The target is the bacterial large ribosomal subunit protein bL21.

Target sequence: MYAIIETGGKQIKVTEGQEIYVEKIAAEANDSVTFDKVLFVGGDDVKVGAPYVDGASVTAKVEKQGRQKKITVIKFKPKKNYHRKQGHRQPYTKLVVEKINA

Starting antibody Fv: VH: QVQLVQSGAEVKKPGASVKVSCKASGYTFTYSLIHWVRQAPGQGLEWMGYIVNIVDYTNYHQNFKDRVTMTRDTSISTAYMELSRLRSDDTAVYYCARGLDKRQFPFIMDPWGQGTTVTVSS VL: DIVMSQSPSSLSASVGDRVTITCKSSQSLFRSSKGINLLAWYQQKPGKSPKLLIYWASTLQSGVPDRFSGSGSGTDFTLTISSLQPEDFATYYCQQALKGITFGQGTKLEIK

Co-folded model of the target and the binder:
């Protein structure tokens, strides 16, 4: 059984026990997080959201808060051929999927 | 009025491909799935698979998984079924059908499209 | 695939007759978690697309005449037409949705 959830404006396929990385959620390590925006449940028992599957949820445990490896963002200003380098590390939350309630 | 309107009849040679369209109206297209079912002349109904419109997920029957591709364009509420490497025994009427989710049972097929006749002959 | 077996393969009947068509599945279609049987019935008139009649084995689809009824549970299901009308001349299909989708072979109903 798997689910497709919507979080942080993205669709993520999840299975029980899977480690997933999502857009940062305000939570502490070892907190439990519930995702109720379930778009689809697949496997033996298929359920389609309209837009979300009624009564479905995914629970996950926060493993850590982190930031992705540094990327360089370069901006150009058309008037002056200007460079501006800006370091950015995208925040994320690492979760372990505990249960798909479908 | 919920309605599915399919593209017109096609005549193809063996080895070619066919792409059938299915335009939905009268409901929110992304809140459903579209089934594709075919019927050879004088034969029963054969389920080919479905596409989930909100997430672009497909499930194909084993007999078609190597030759069928189901897609959709949510901006025009249209589903597509493409069957490649056509054979003469692919001659059939091809139907799309809306899968209704009634208490988490999305495999009730209502309504059906009018059907698209595909003839494969040398 | 779950095998769906319909009987009879064809029958002839007169207007006003009570008609029964049976459908057997190779596995139980009852989903205990929902309390329903994952079976539907369709009518297909010559040259037309199928039309949904019955879902969950016994629930009549909106707009379908009440002379149609469905019954049964588990592996054995019946479609009944209580008083046959001229417009009921068609082929009837059962459909399971427990594992994938399988249709029965069809039952052709001809009017005498």
């Amino acid at each position: 059984m798997y689910a497709i959830i919507e979080t942080g404006g993205k669709q993520i396929k999840v299975t029980e026990g899977q480690e997933i990385y999502v857009e940062k959620i305000a939570a502490e390590a070892n907190d439990s997080v519930t995702f109720d925006k379930v778009l689809f449940v697949g496997g033996d028992d298929v359920k389609v959201g309209a837009p979300y599957v009624d009564g479905a949820s995914v629970t996950a445990k926060v493993e850590k808060q982190g930031r992705q490896k540094k990327i360089t963002v370069i901006k150009f200003k058309p008037k002056k051929n200007y460079h501006r380098k800006q370091g950015h590390r995208q925040p994320y939350t690492k979760l372990v999927v505990e249960k798909i309630n479908a | 009025q919920v309605q599915l309107v399919q593209s017109g009849a096609e005549v193809k040679k063996p080895g070619a491909s066919v792409k059938v369209s299915c335009k939905a109206s009268g409901y929110t297209f992304t809140y459903s799935l579209i089934h594709w079912v075919r019927q050879a002349p004088g034969q029963g109904l054969e389920w080919m698979g479905y596409i989930v419109n909100i997430v672009d997920y497909t499930n194909y029957h084993q007999n078609f998984k190597d030759r069928v591709t189901m897609t959709r364009d949510t901006s025009i509420s249209t589903a597509y079924m493409e069957l490649s490497r056509l054979r003469s025994d692919d001659t059939a009427v091809y139907y799309c059908a809306r899968g209704l989710d009634k208490r988490q049972f999305p495999f009730i097929m209502d309504p059906w499209g009018q059907g698209t006749t595909v003839t494969v002959s040398s | 695939d779950i095998v769906m077996s319909q009987s009879p393969s064809s029958l002839s009947a007169s207007v006003g007759d009570r008609v029964t068509i049976t459908c057997k599945s190779s596995q139980s279609l009852f989903r205990s978690s929902k309390g329903i049987n994952l079976l539907a019935w369709y009518q297909q008139k010559p040259g037309k697309s199928p039309k949904l009649l019955i879902y969950w084995a016994s629930t009549l689809q909106s707009g379908v005449p009440d002379r149609f009824s469905g019954s049964g549970s588990g592996t054995d299901f019946t479609l009944t037409i209580s008083s046959l009308q001229p417009e009921d001349f068609a082929t009837y299909y059962c459909q399971q949705a427990l594992k994938g989708i399988t249709f029965g072979q069809g039952t052709k109903l001809e009017i005498k």

All structures and binding outcomes described here are computed predictions, not measurements.

## Variant 1

H:Q104→F replaces a CDR-H3 glutamine that rests against target K47. (H: and L: mark the antibody's heavy and light chains, target residues have no prefix, and each chain is numbered sequentially.) Predicted binding stays level. Phenylalanine also lies against K47, while H:P106 loses its packing with V48. The ring seems to offer no net advantage, and the starting design remains the running best.

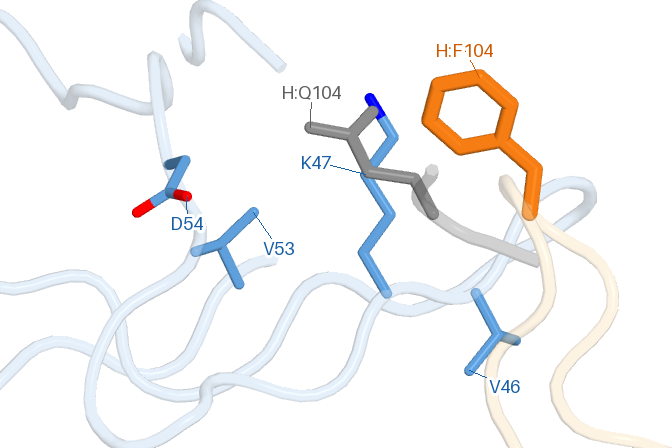
H:Q104→F near V46 and K47, with the old side chain in gray, the new one in orange and target residues in blue. These views use one predicted model apiece and draw its polar contacts as dashes; only those that persist from model to model count as bonds in the text.

## Variant 2

H:Y50→R/H:V55→L/H:Y57→Q alters CDR-H2. H:Y50 grazes F40 and V46, H:V55 sits against I4 and L39, and H:Y57 hydrogen-bonds to Y2 while leaning on Y2 and F40. Engagement with the target likely fades sharply. The antibody cannot be placed reliably, so there are no new contacts to read. Trading two aromatic rings for charged or polar groups beside a hydrophobic patch may be costly, but no single substitution can be blamed.

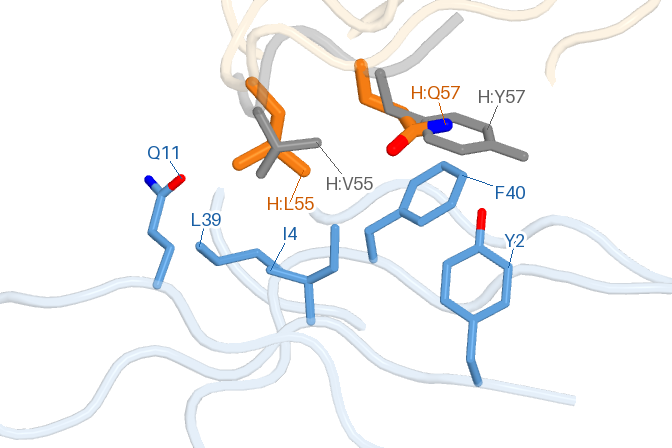
H:V55→L/H:Y57→Q with target Y2, I4, L39 and F40.

## Variant 3

In H:S32→K/H:V52→M/L:R31→N, the original serine brushes V48, the valine contacts F40, and the arginine forms a salt bridge with D45. The prediction flags little change in affinity. Methionine keeps the F40 contact, lysine skims A50, and asparagine only just reaches D45. H:Y57 shifts its packing from Y2 and F40 to I4, H:V55 meets Q11, and H:Q104 gains a backbone-to-backbone hydrogen bond with V48. These gains may offset the lost salt bridge. The running best is unchanged.

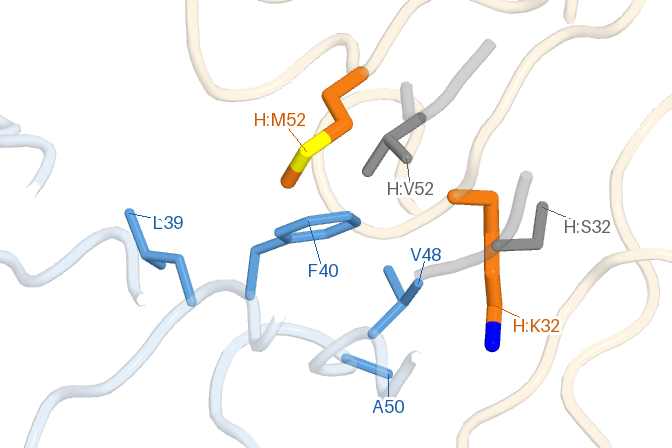
H:S32→K/H:V52→M with target F40, V48 and A50.

## Variant 4

H:Y57→D changes only the CDR-H2 tyrosine that hydrogen-bonds to Y2 and lies against Y2 and F40. This substitution is predicted to help binding and gives a new running best. Aspartate gives up F40 but keeps both interactions with Y2 and adds a salt bridge to K13. A carboxylate can accept a hydrogen bond while pairing with a lysine, which probably outweighs the lost aromatic contact.

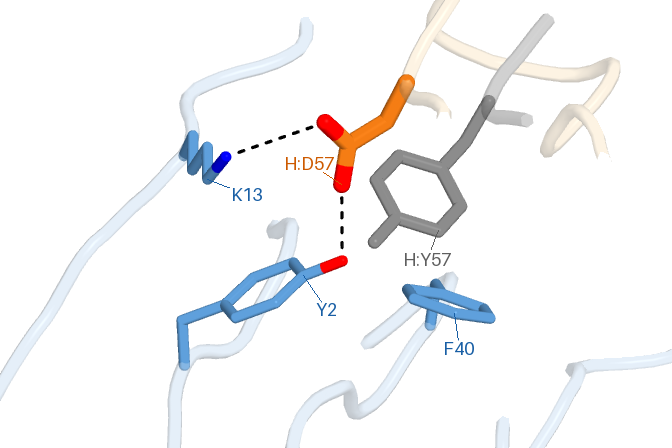
H:Y57→D with target Y2, K13 and F40.

## Variant 5

H:L33→S/H:D101→N/H:Q104→Y replaces a CDR-H1 leucine nestled against V48, a CDR-H3 aspartate that grazes V48, and the glutamine beside K47. Predicted binding drops steeply, and no dependable bound arrangement emerges. Serine is too small and polar to cover a valine as leucine does, which is one plausible cause, although the other two substitutions may contribute.

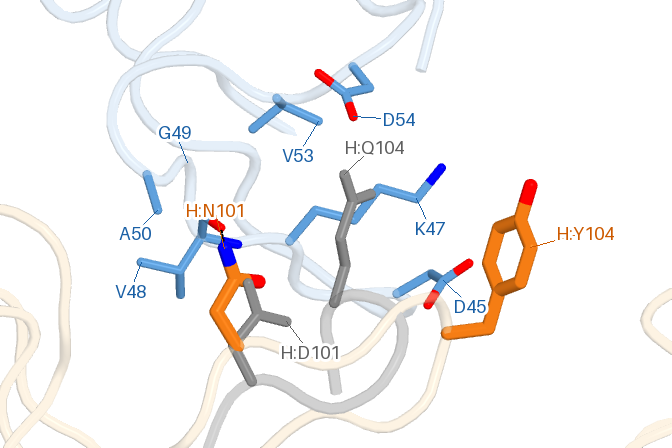
H:D101→N/H:Q104→Y near target K47 and V48.

## Variant 6

In H:L33→I/H:I54→T/L:R31→Y, the outgoing leucine contacts V48, the CDR-H2 isoleucine lightly touches Q11 and L39, and the CDR-L1 arginine pairs with D45. Modelled engagement fades. H:I33 still meets V48, and H:T54 makes only glancing contacts. L:Y31 lies against D45 and hydrogen-bonds to it, but has no charge to offer. The lost salt bridge, the altered branching at H:33 or the added polarity at H:54 could each play a part.

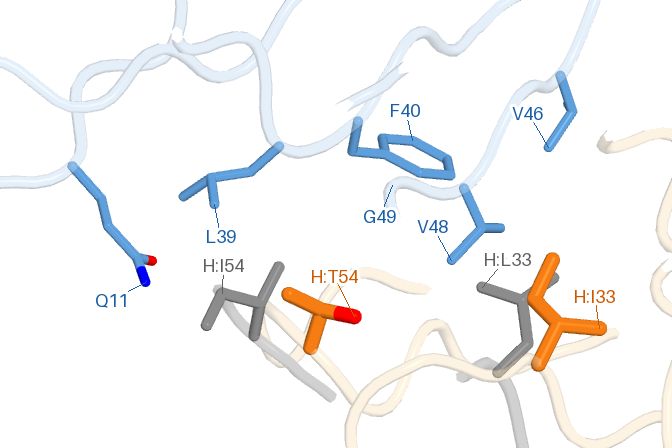
H:L33→I/H:I54→T with target Q11, L39, V48 and G49.

## Variant 7

H:L33→T/H:V52→A/H:Q104→Y changes residues that rest on V48, F40 and K47, respectively. The prediction flags a loss of affinity. Threonine scarcely reaches V48 and tyrosine finds no lasting partner, although alanine still contacts F40 and H:V55 joins it there. Shrinking two hydrophobic side chains may loosen the fit, but that effect cannot be separated from losing the K47 contact.

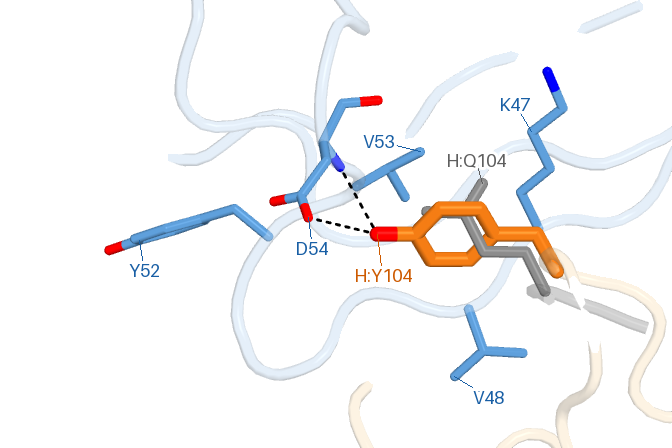
H:Q104→Y near target K47, V48 and V53.

## Variant 8

H:P106→M replaces the CDR-H3 proline lying against V46 and V48. The substitution is computed to be binding-neutral and is not carried forward. Methionine covers the same two valines, which suggests that, in this setting, a flexible nonpolar side chain serves about as well as proline's rigid ring.

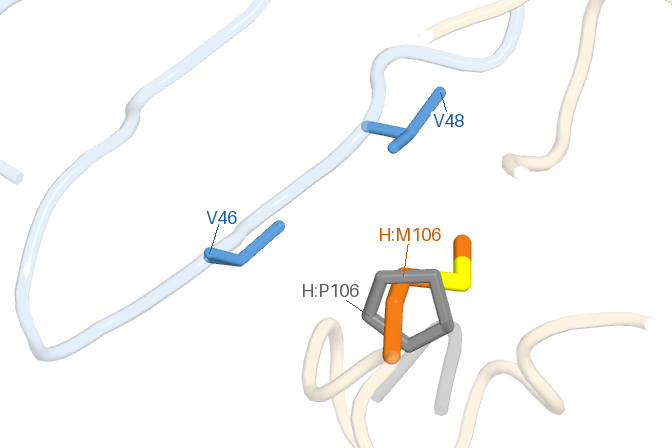
H:P106→M with target V46 and V48.

## Variant 9

H:S32→I/H:D101→N/H:P106→G changes that same proline and two residues at the fringe of V48. Predicted binding drops a long way. Glycine hardly touches V46 and V48, H:I32 has no stable contact, and H:Q104 leaves K47. Meanwhile, H:N101 and H:Q104 hydrogen-bond to the V48 backbone, and H:Y50 settles against F40 and V46. New hydrogen bonds therefore do not guarantee a better design. Glycine may both uncover the valines and loosen the loop, though it is not tested alone.

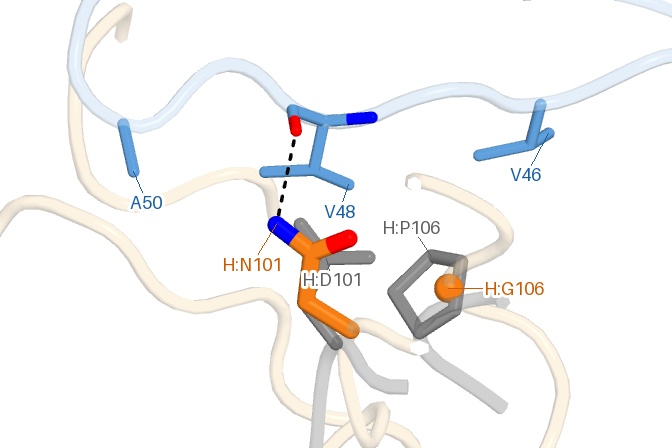
H:D101→N/H:P106→G with target V46, V48 and A50.

## Variant 10

H:L33→Y exchanges only the leucine that contacts V48. Engagement likely fades severely, and the prediction settles on no trustworthy complex. Tyrosine is probably too bulky for this space. Since the variants carrying serine, threonine or isoleucine here also fare worse, leucine's particular shape may matter, although those variants include other substitutions.

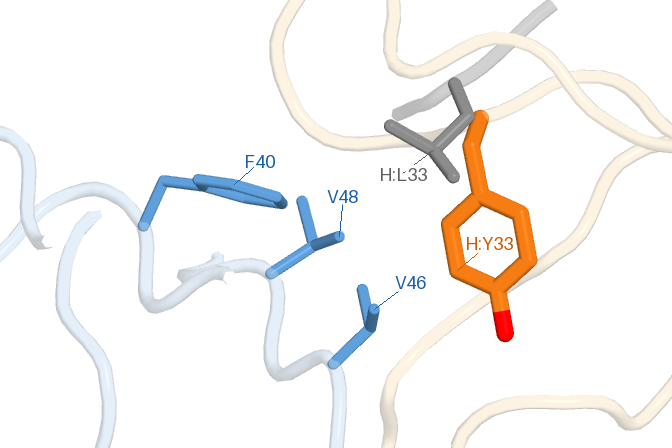
H:L33→Y with target F40, V46 and V48.

## Variant 11

H:Y50→V/H:Q104→E/H:P106→V replaces a tyrosine skimming V46, the glutamine against K47 and the proline over V46 and V48. The prediction flags a large loss of affinity. Glutamate might seem a natural partner for K47, but no reliable placement shows such a pair, and there are no contacts to explain the result. Both variants that replace H:Y50 fare badly, hinting at an unconfirmed supporting role for its ring.

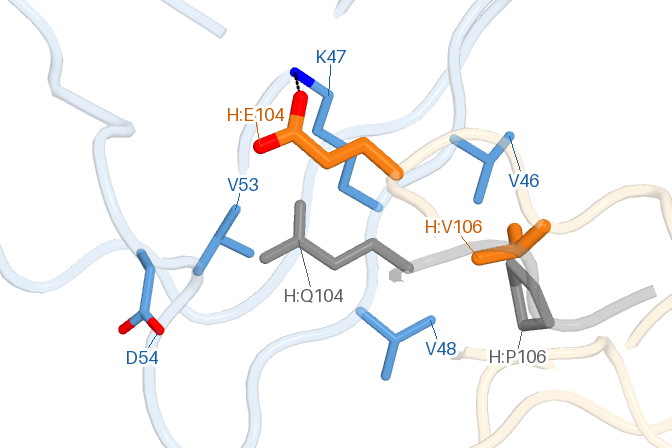
H:Q104→E/H:P106→V with target V46, K47 and V48.

## Variant 12

In H:D101→Q/H:F105→S/L:R31→K, the original aspartate brushes V48, the CDR-H3 phenylalanine has no persistent target contact, and the arginine pairs with D45. Together these substitutions are predicted to help binding, and all three enter the running best. Lysine preserves the salt bridge, while neither H:Q101 nor H:S105 holds the target. Between them, H:Q104 gains a hydrogen bond to the V48 backbone. The benefit may be indirect, arising from how CDR-H3 sits, and cannot be assigned to one substitution.

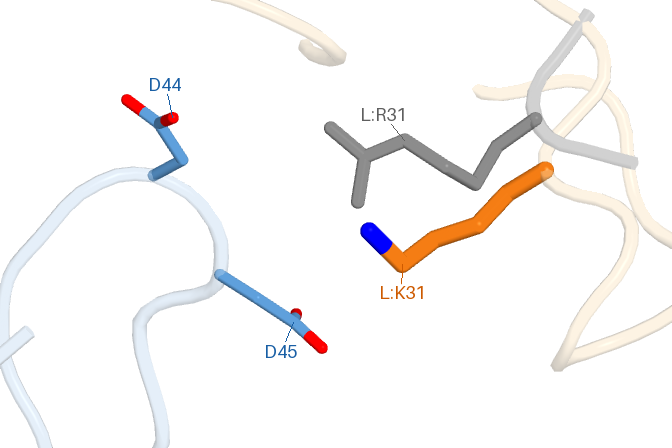
L:R31→K with target D44 and D45.

## Variant 13

H:T30→G/H:I54→L/L:K31→R changes a CDR-H1 threonine with no regular target contact, the isoleucine now resting on L39, and the lysine paired with D45. Predicted binding stays level, so the running best stands. Leucine reaches G49 and P51 as well as L39, and arginine adds packing to the D45 salt bridge. Either these extra contacts are worth little, or glycine's flexibility offsets them.

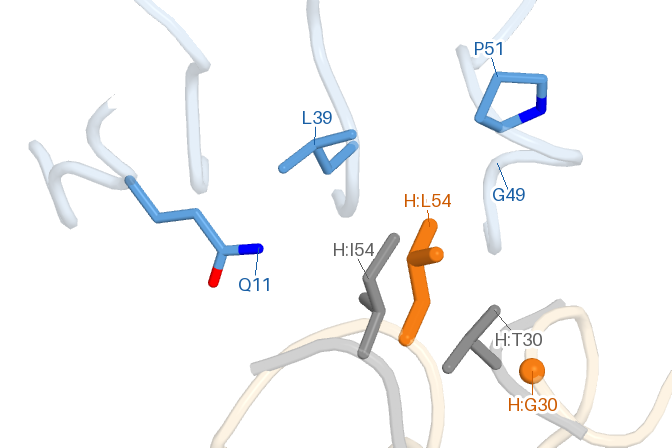
H:T30→G/H:I54→L with target L39, G49 and P51.

## Variant 14

H:I54→L/H:P106→M/L:K31→R replaces the isoleucine on L39, the proline on V46 and V48, and the lysine bridging to D45. Modelled engagement intensifies, making this variant the running best. Leucine again spans L39, G49 and P51, methionine covers both valines, and arginine lies along D45 while keeping the bridge. Elsewhere, H:V52 gains contact with V48, H:V55 with F40 and L:K99 with D44, while H:L33 loses its packing on V48.

Each substitution has already appeared in a neutral variant. They may work better together, or H:T30→G may mask a benefit in variant 13.

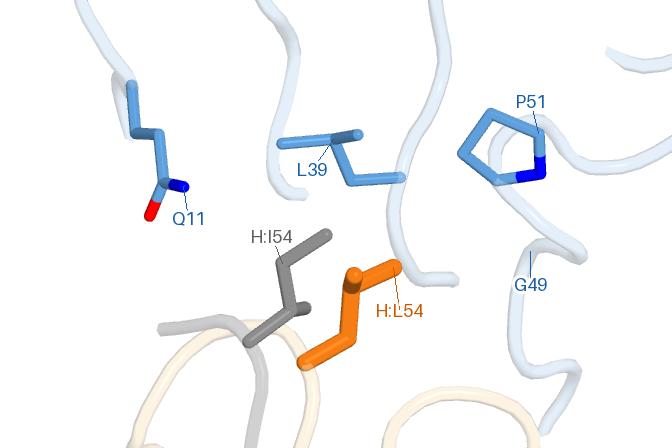
H:I54→L with target Q11, L39, G49 and P51.

## Variant 15

H:N53→P replaces a CDR-H2 asparagine that has no sustained contact with the target. The prediction flags an affinity gain, and the substitution joins the running best. Proline makes no such contact either, so contacts do not explain the gain. Its ring restricts backbone rotation and may hold the neighbouring H:V52, H:L54 and H:V55 in a shape suited to the target.

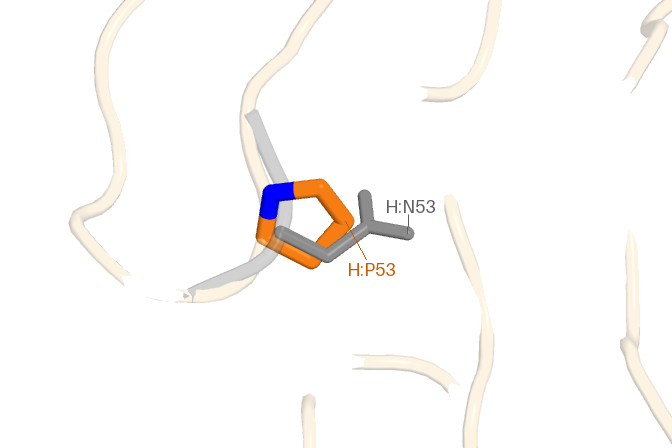
H:N53→P, with no target residue near enough to be drawn.

## Variant 16

H:Y31→F removes the hydroxyl from a CDR-H1 tyrosine lying against A50 and P51. The substitution is predicted to be binding-neutral and is not kept. Phenylalanine retains A50 but loses P51, which H:L54 picks up in this model. The hydroxyl appears dispensable, perhaps because these contacts are mostly nonpolar.

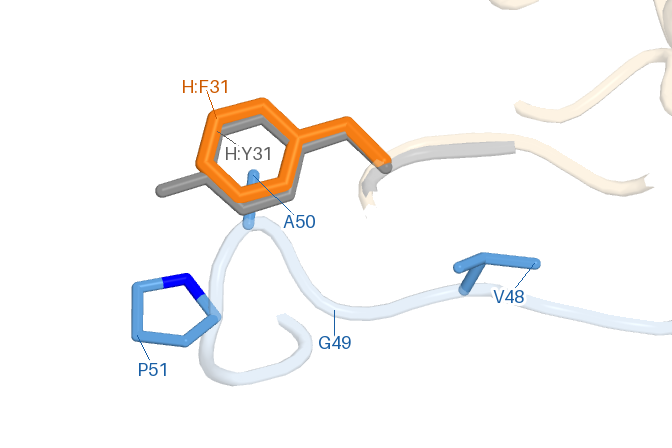
H:Y31→F near target A50 and P51.

## Variant 17

H:D57→Y replaces the aspartate that hydrogen-bonds to Y2, contacts Y2 and I4, and forms a salt bridge with K13. Predicted binding drops. Tyrosine keeps the hydrogen bond and spreads across Y2, I4, K13 and F40, but cannot form the bridge. This mirrors variant 4 in a different background and supports the inference that charge pairing matters more here than broader packing.

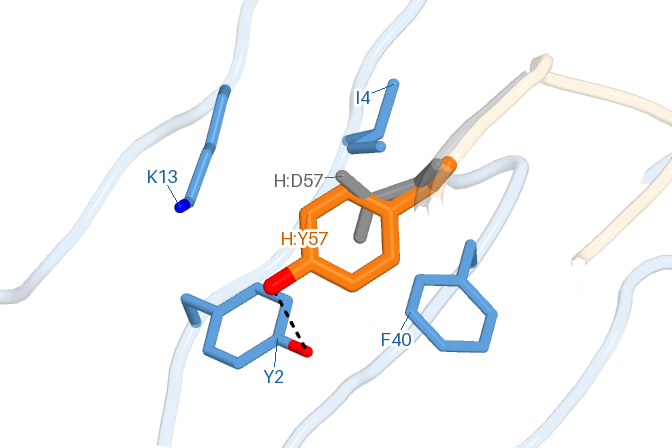
H:D57→Y with target Y2, I4, K13 and F40.

## Variant 18

H:D57→W/H:Q104→W/L:S33→Y changes that same aspartate, the glutamine that contacts K47 and hydrogen-bonds to the V48 backbone, and a CDR-L1 serine grazing D45. Engagement likely fades greatly. H:W57 keeps the Y2 hydrogen bond and covers Y2, I4, K13 and F40, without a salt bridge. H:W104 rests on D45 and K47 but lacks the bond to V48. L:Y33 only skims D45, and L:R31 loses a hydrogen bond to the D44 backbone. The added aromatic surface probably cannot repay these combined polar losses.

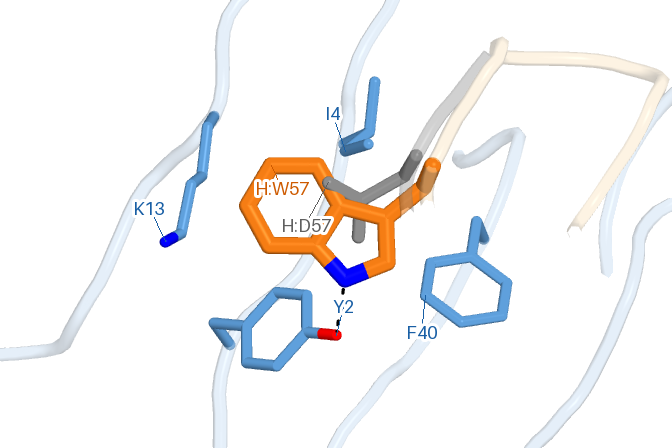
H:D57→W with target Y2, I4, K13 and F40.

## What the predictions favor

The best design overall is variant 15, which has a confidently modelled interface and is predicted to bind far better than the start. It carries H:N53→P/H:I54→L/H:Y57→D/H:D101→Q/H:F105→S/H:P106→M, with L:31 back at its original arginine.

Final sequence: VH: QVQLVQSGAEVKKPGASVKVSCKASGYTFTYSLIHWVRQAPGQGLEWMGYIVPLVDDTNYHQNFKDRVTMTRDTSISTAYMELSRLRSDDTAVYYCARGLQKRQSMFIMDPWGQGTTVTVSS VL: DIVMSQSPSSLSASVGDRVTITCKSSQSLFRSSKGINLLAWYQQKPGKSPKLLIYWASTLQSGVPDRFSGSGSGTDFTLTISSLQPEDFATYYCQQALKGITFGQGTKLEIK

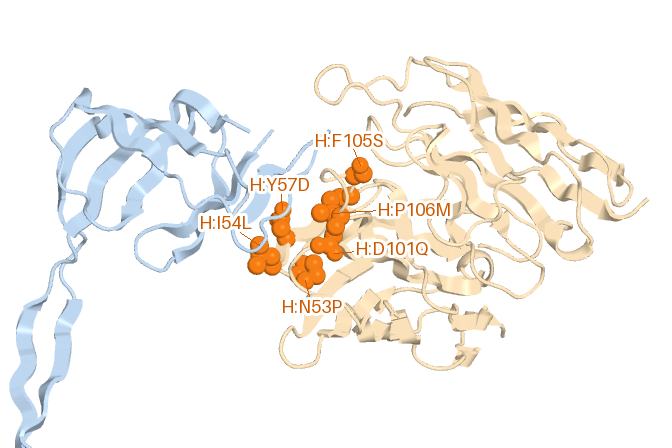
The whole final complex, with the target in pale blue, the antibody in pale orange and side chains that differ from the start as orange spheres.

On the target's strands, the predictions favor nonpolar side chains over I4, L39 and F40, supplied by H:V52, H:L54 and H:V55. Proline at H:53 helps, possibly by shaping their loop. Beside this patch, H:57 does better with an aspartate that reaches both Y2 and K13 than with an aromatic ring.

Along the target loop from D44 to P51, they favor hydrophobic cover: leucine at H:33 on V48, methionine or proline at H:106 on V46 and V48, H:F107 on V46, and tyrosine or phenylalanine at H:31 by A50. Glutamine at H:104 contacts K47 and can hydrogen-bond to the V48 backbone. The loop's acidic end suits positive side chains, with L:R31 and L:K34 bridging to D45 and L:K99 resting on D44. Lysine also serves at L:31.

The clearest things to avoid are tyrosine at H:33 and giving up the charge at H:57, each tested alone. Less certainly, because the evidence comes from combined substitutions, the predictions disfavor small polar residues at H:33, glycine at H:106 and replacement of H:Y50.